An arginine on a loop of the target, a type II toxin-antitoxin system RelE/ParE family toxin from Actinomycetes, was the most distinctive residue of this binding site. The starting design, a 90-residue minibinder, surrounded it with acidic, polar and hydrophobic side chains.

Target sequence: MSPDWHWEYDPDHDHVAGGLPAHVVAEVERLAGQLVELANTGIDVSDLGNGPRPGGLRRMDAAGGWFYFLVAPRAPLIIVVRIVPPFDAL

Starting binder sequence: PEFLLPLSEEEKEEIASFLRERLPDVAEDNVLYIVTVFDFEAGFTHEEVKRIAHRILSKLFIRNLGYSKEEFEEIFKEIMEVIEKIWKRN

Predicted structure:
């Protein structure tokens, strides 16, 4: 009965997270996992983070930068599409 | 690469109206879900949006709505024709 939410990178880990500082990637992955845990308990995660509406592309602060994710409830899936590290982490 | 601007309410309705006409048997909440898939924040390229939309919508149409891959690819092409007209006007 409970949905089986997962998260993934799009297009893949190397495109989104490759070359970024390990602590930034680790924090993004931790936050994505927390979103999955909440969604699996039945919480509507479409409102979490910043964005113009539930269910669209959303943004969340991480490690002094931020990342973009999409909540696809019909999948069900959280898709991490971009990580923006803080300027001083480059 | 050309960067996306967020969709206006008029542009969202243009997409929704196309979907209602082309896919009269698809429920309204799925129509609105499809529209939100294309509502990206500024800074994404058209190619990124198309790739992400293809990934999410293939899951919706094929796994959830029971379309064949061939049927989905035809519908996706038609959706993208609408989206590309919107992008051209901006």

That residue, Arg74, lay beside a hydrophobic patch formed by the target's Leu70, Ala72, Leu77, Ile79 and Val81, with Glu8, Asp10, Arg53 and Arg82 supplying more charge around the edges. Each mutant was compared with the parent sequence, meaning the best binder up to that point. Nothing was measured in a lab: all structures were computed, and each effect was judged from the predicted interface.

## Mutant 1: D39I

Asp39, in the binder's second helix, lay against the target's Arg53 and formed a salt bridge with it. D39I came out far behind in the prediction. The mutant could not be placed reliably, perhaps because a branched hydrocarbon offered the arginine no polar partner.

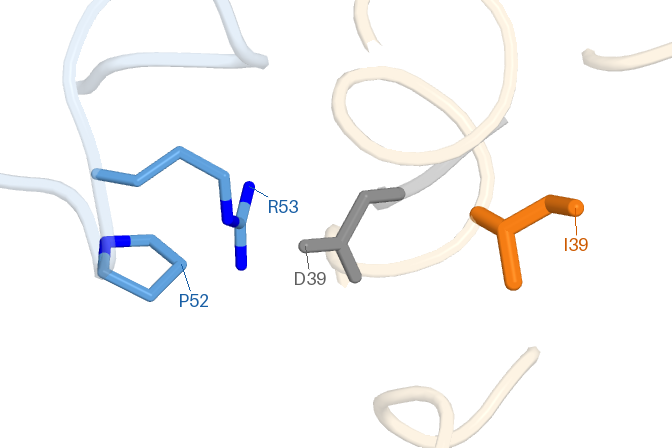
D39I near the target's Pro52 and Arg53, with the old side chain in gray, the new one in orange and target residues in blue. Here and below, any dashes link polar atoms that lie close in one sampled model; the text follows the consensus of the predictions, so the two can differ.

## Mutant 2: E48G

In the binder's third helix, E48G removed a glutamate that paired with the target's Arg82. This mutant fell well behind, and its binding mode was uncertain. Glycine cannot form a salt bridge and also loosens helices, so either effect may have contributed.

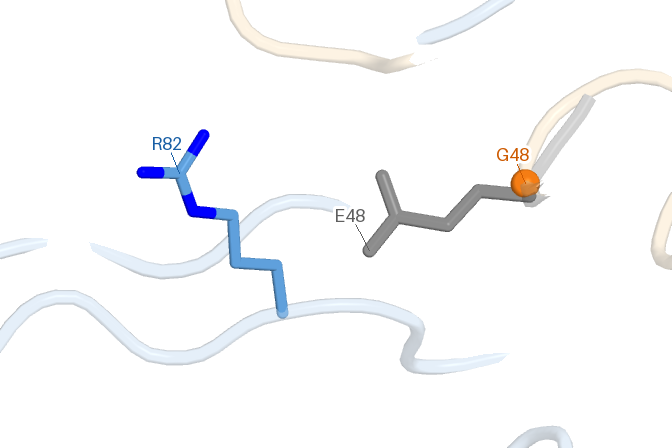
E48G beside the target's Arg82.

## Mutant 3: D29Q

The binder's Asp29, in the second helix, formed a salt bridge with the target's Arg74. The prediction put D29Q far behind the parent sequence, with no dependable placement. Glutamine is polar but neutral, which suggested that the negative charge mattered.

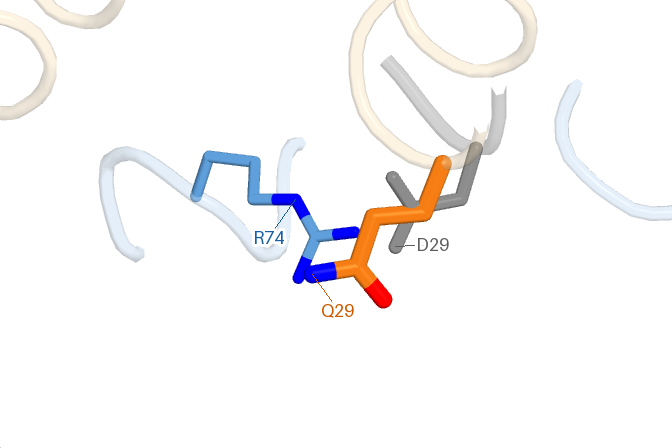
D29Q with the target's Arg74.

## Mutant 4: F44H

From a binder loop, Phe44 reached the target's Leu57, Tyr68, Val81 and Arg82. F44H trailed by a wide margin and gave no trustworthy complex. The smaller, more polar histidine ring was probably a poor match for this largely hydrophobic surface.

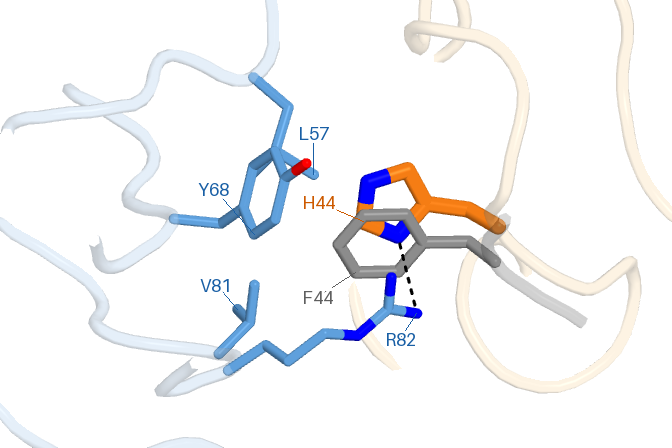
F44H among the target's Leu57, Tyr68, Val81 and Arg82.

## Mutant 5: K59Y

Lys59 of the binder's third helix rested on the target's Leu77. K59Y came out about level and was not kept. Tyrosine still touched Leu77 and also reached the target's Ala75, so the position apparently had room for a ring without gaining from it.

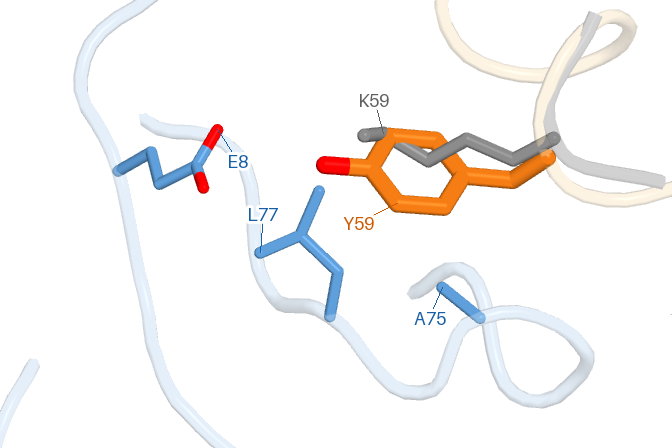
K59Y near the target's Glu8, Ala75 and Leu77.

## Mutant 6: D39E

D39E lengthened the binder's acidic partner for the target's Arg53 by one carbon. The prediction was essentially unchanged, and aspartate stayed. Glutamate lost the salt bridge, while its backbone hydrogen-bonded to that of the target's Leu57. Taken with D39I, this suggested that an acidic or polar residue mattered more than that exact pairing.

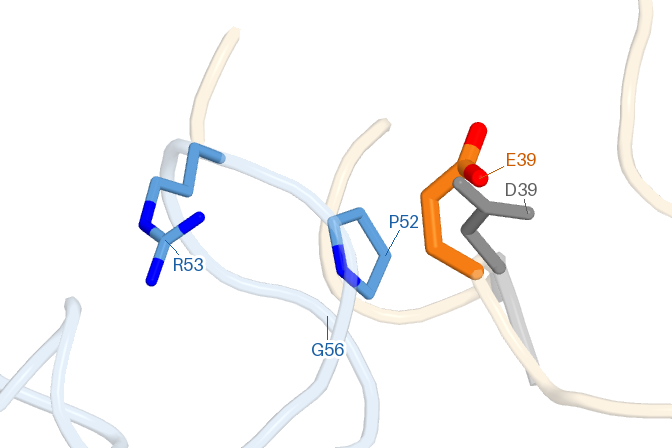
D39E with the target's Pro52, Arg53 and Gly56.

## Mutant 7: N64T

The binder's Asn64, in the third helix, hydrogen-bonded to the backbone of the target's Arg74. N64T came out behind, and its position on the target was unclear. Threonine holds its polar group closer to the main chain and may have lacked the reach.

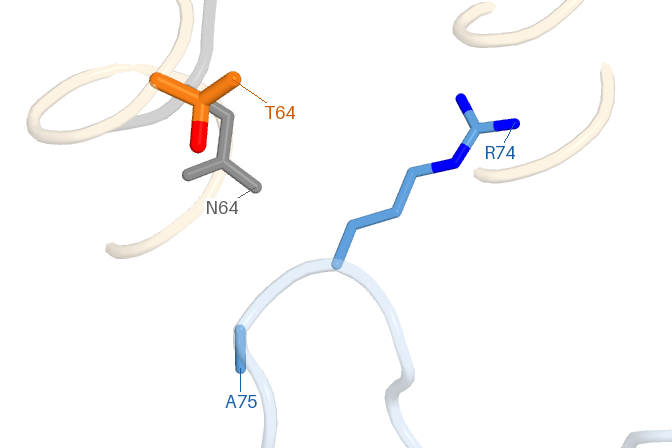
N64T beside the target's Arg74 and Ala75.

## Mutant 8: F40N

Phe40, in the binder's second helix, leaned on the target's Leu57. F40N came out far ahead in the prediction and became the parent sequence.

Asn40 itself had no consistent partner, but the interface shifted around it. The binder's Glu41 gained packing and a salt bridge with the target's Arg53, and the binder's Lys12 no longer sat near that like charge. The binder's Arg55 reached the target's Leu77, while Phe44 left the target's Leu57 and Tyr68. The bulky ring at position 40 may have obstructed a better overall fit, even though its own contact looked favorable.

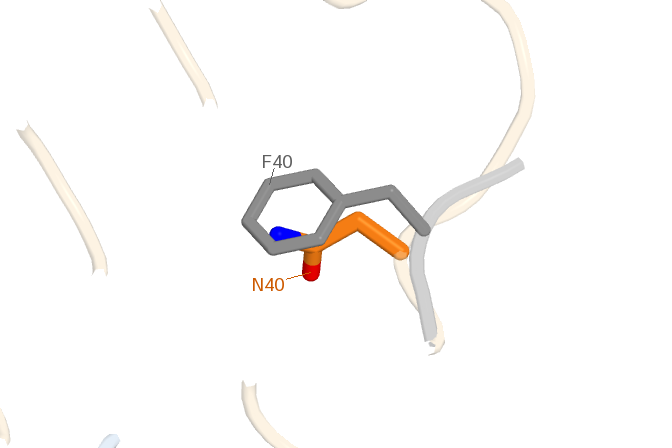
F40N, with no target residue near enough to be drawn.

## Mutant 9: D29W

In the new parent sequence, Asp29 both touched the target's Arg74 and paired with its charge. With D29W, the binder dropped far behind and could not be docked with confidence. Tryptophan can stack against arginine, but that apparently was no substitute for a small acid here.

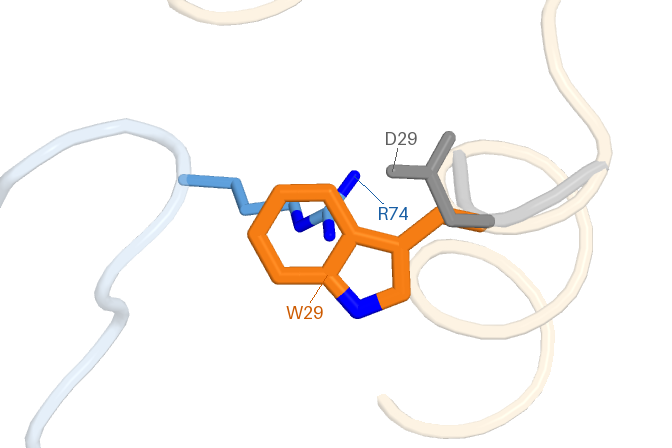
D29W next to the target's Arg74.

## Mutant 10: I56T

Ile56, in the binder's third helix, covered the target's Ala72 and Ile79. I56T finished a long way behind, with no reliable complex. Threonine kept the branched shape but was smaller and more polar, which probably suited these hydrophobic strand residues poorly.

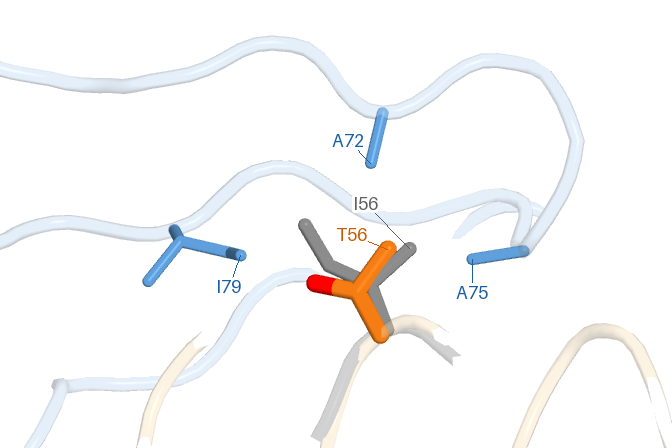
I56T with the target's Ala72, Ala75 and Ile79.

## Mutant 11: I52Y

One helical turn earlier, the binder's Ile52 sat against the target's Leu70. The prediction placed I52Y far behind and left its orientation unresolved. A large ring tipped with a hydroxyl may not have fitted between the helix and the target's strands.

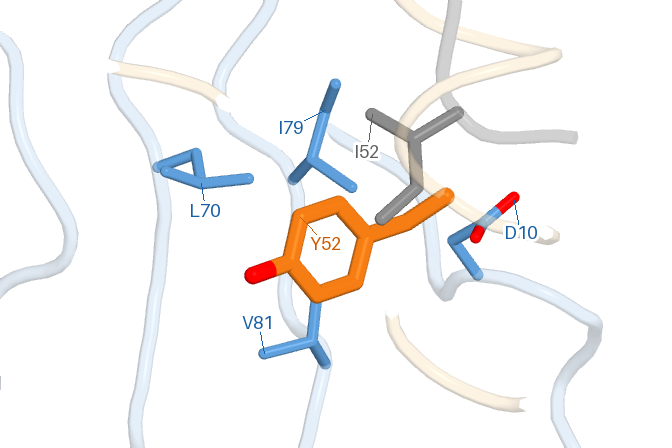
I52Y among the target's Asp10, Leu70, Ile79 and Val81.

## Mutant 12: I52N

I52N replaced the same binder isoleucine, the partner of the target's Leu70, with a small amide. It too lagged far behind and lacked a convincing placement. Together, the two changes suggested a need for a hydrophobic side chain of moderate size.

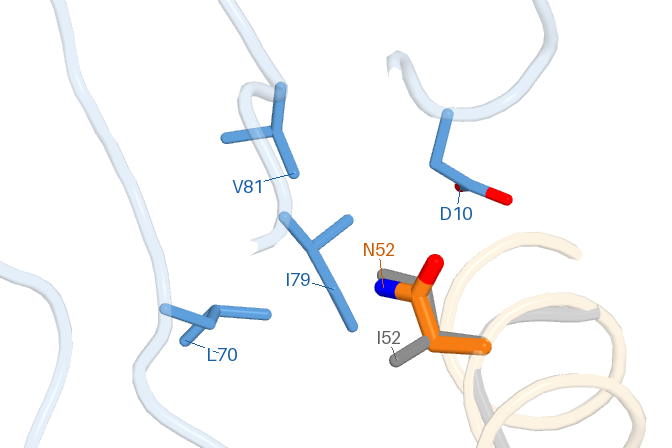
I52N among the target's Asp10, Leu70, Ile79 and Val81.

## Mutant 13: Y33L

Tyr33, in the binder's second helix, lay across the target's Pro73 and Arg74. Y33L ended up well behind the parent sequence, and its contacts could not be trusted. A flat aromatic face suits both proline and arginine, and leucine probably could not reproduce that fit.

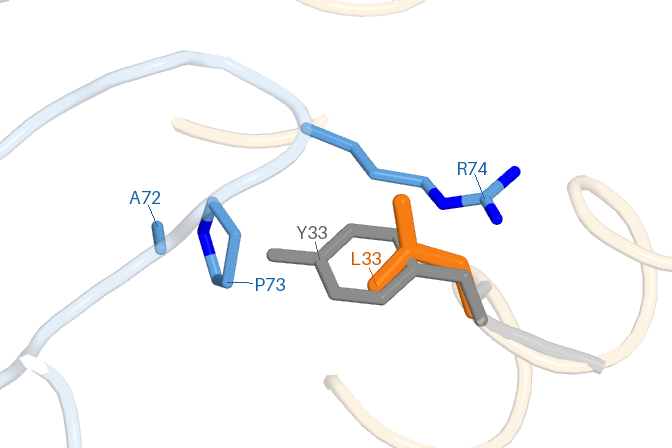
Y33L near the target's Ala72, Pro73 and Arg74.

## Mutant 14: D29A

D29A removed the carboxylate through which the binder's Asp29 paired with the target's Arg74. The mutant came out far behind, again without a settled binding mode. Polar, bulky and small neutral replacements had now all fared badly, pointing to the lost charge as the likely common cause.

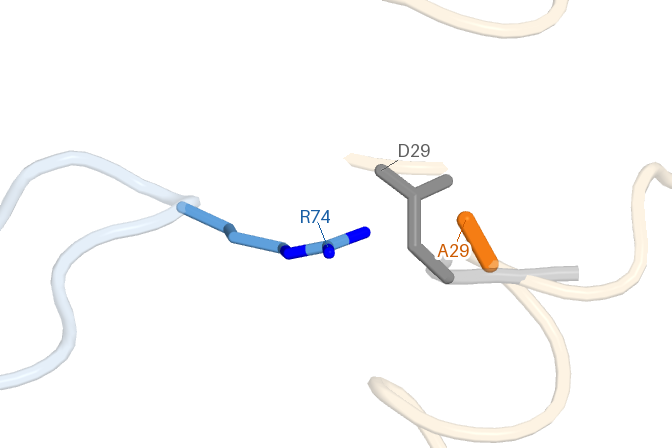
D29A beside the target's Arg74.

## Mutant 15: E41L

Since F40N, Glu41 of the binder's second helix had rested against the target's Arg53 in a salt bridge. E41L came out ahead in the prediction and joined F40N in the parent sequence.

Leu41 contacted the target's Leu70 instead. The binder's Asn40 now touched the target's Gly55 and hydrogen-bonded to its backbone, and Asp29 added a backbone hydrogen bond to the target's Arg74. Better coverage of the hydrophobic patch, along with these adjustments, probably outweighed the lost charge pair.

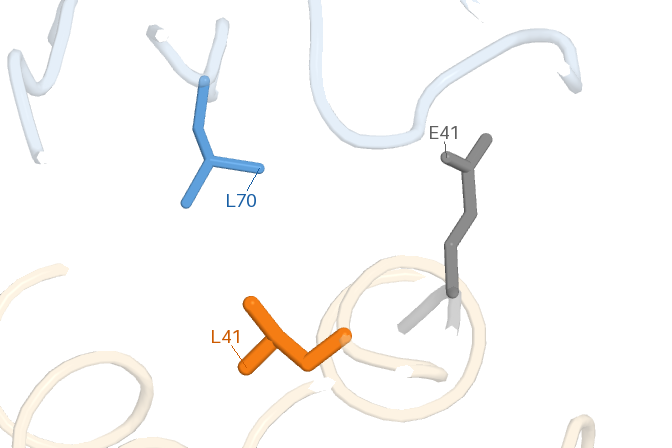
E41L with the target's Leu70.

## Mutant 16: R51Y

Arg51, in the binder's third helix, lay along the target's Asp10 and Pro11 and formed a salt bridge with the aspartate. R51Y fell far behind the updated parent sequence, with an uncertain placement. Tyrosine could offer packing surface, but the missing positive charge was a likely problem at this acidic edge.

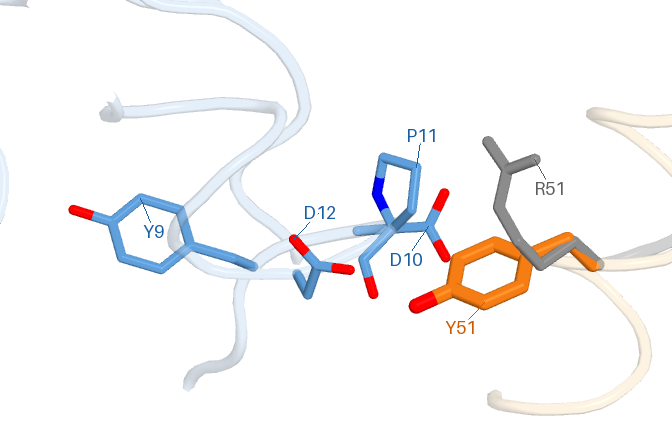
R51Y near the target's Tyr9, Asp10, Pro11 and Asp12.

## Mutant 17: N64W

By this stage, the binder's Asn64 hydrogen-bonded to the target's backbone at Arg74 and Ala75. N64W trailed by a large margin. Tryptophan kept the bond to Ala75 and touched the target's Met1, but lost the bond to Arg74. Considered with N64T, this suggested that asparagine's size and geometry closely matched the loop.

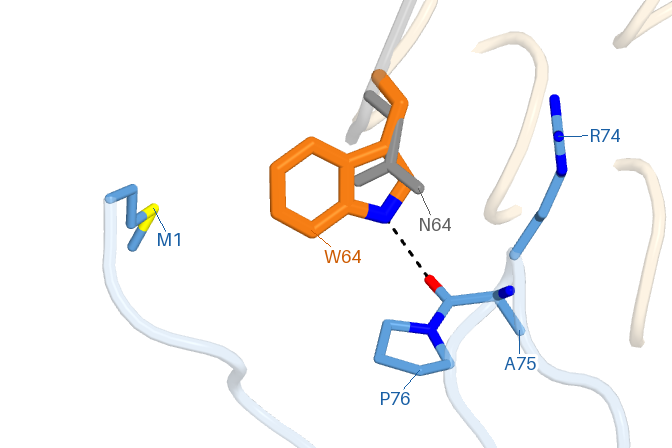
N64W with the target's Met1, Arg74, Ala75 and Pro76.

## Mutant 18: L60Y

Leu60 of the binder's third helix pressed against the target's Arg74. L60Y roughly tied with the parent sequence and was not carried forward. Tyrosine kept that contact and added a hydrogen bond to the arginine. However, the binder's Asp29, Tyr33 and Asn40 lost packing against the target's Arg74, Pro73 and Gly56, respectively, which may have cancelled any benefit.

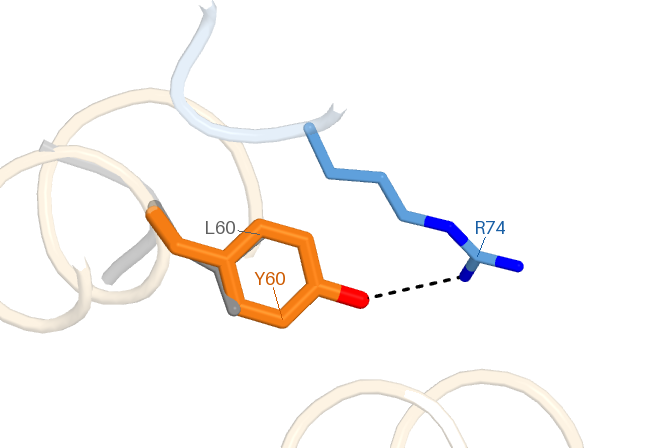
L60Y beside the target's Arg74.

## Mutant 19: Y33E

Y33E put an acid in place of the binder ring that covered the target's Pro73 and Arg74. It came out behind in the prediction. Glu33 still touched Arg74 but not Pro73, and the binder's Asp29 lost its contacts with the arginine, including the salt bridge. A new hydrogen bond from Asn40 to the backbone of the target's Gly56 did not compensate. As with Y33L, losing the ring seemed costly, possibly because it helped position Arg74.

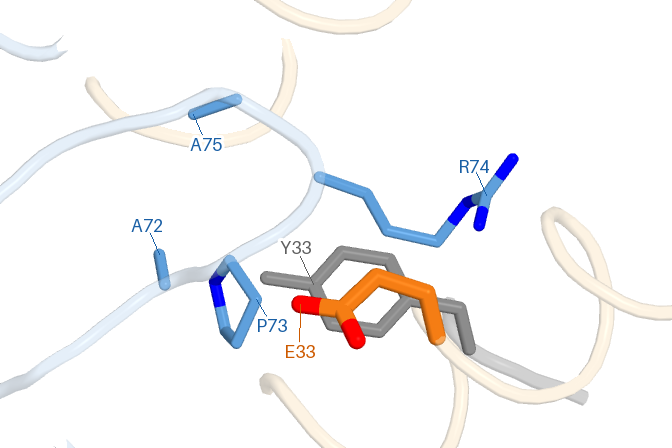
Y33E near the target's Ala72, Pro73, Arg74 and Ala75.

## The final design

The best design overall was F40N+E41L, which came out far ahead of the start and had a confidently predicted interface.

Final binder sequence: PEFLLPLSEEEKEEIASFLRERLPDVAEDNVLYIVTVFDNLAGFTHEEVKRIAHRILSKLFIRNLGYSKEEFEEIFKEIMEVIEKIWKRN

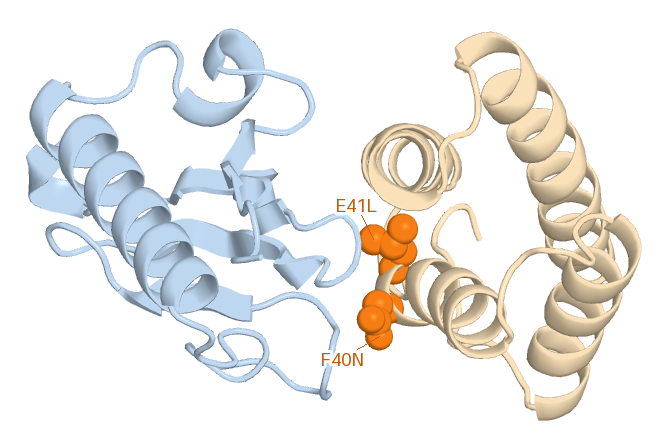
The whole final complex, with the target in pale blue, the binder in pale orange and the side chains changed by F40N+E41L as orange spheres.

## What this target wanted

Around the target's Arg74, the predictions favored an acid at binder position 29, an aromatic ring at 33 and an asparagine at 64 to engage the loop's backbone. Over the hydrophobic patch, they favored medium-sized aliphatic side chains at binder positions 41, 52 and 56, with phenylalanine at 44. At position 40, near the target's Gly55 and Gly56, a small polar residue was much preferred to phenylalanine.

At the edges, the predictions generally favored complementary charge: the binder's Arg51 against the target's Asp10, and either acid at position 39 near the target's Arg53. The binder's Arg55 paired with the target's Glu8 and Asp10 but was never varied. Glutamate was strongly preferred to glycine at binder position 48 in the starting design, although its salt bridge was absent from the final complex.

Binder positions 59 and 60 accepted tyrosine without predicted gain. The changes to avoid were neutralizing positions 29, 39 or 51, putting glycine at 48, removing the ring at 33, resizing the asparagine at 64, and bringing more polar side chains into 44, 52 or 56.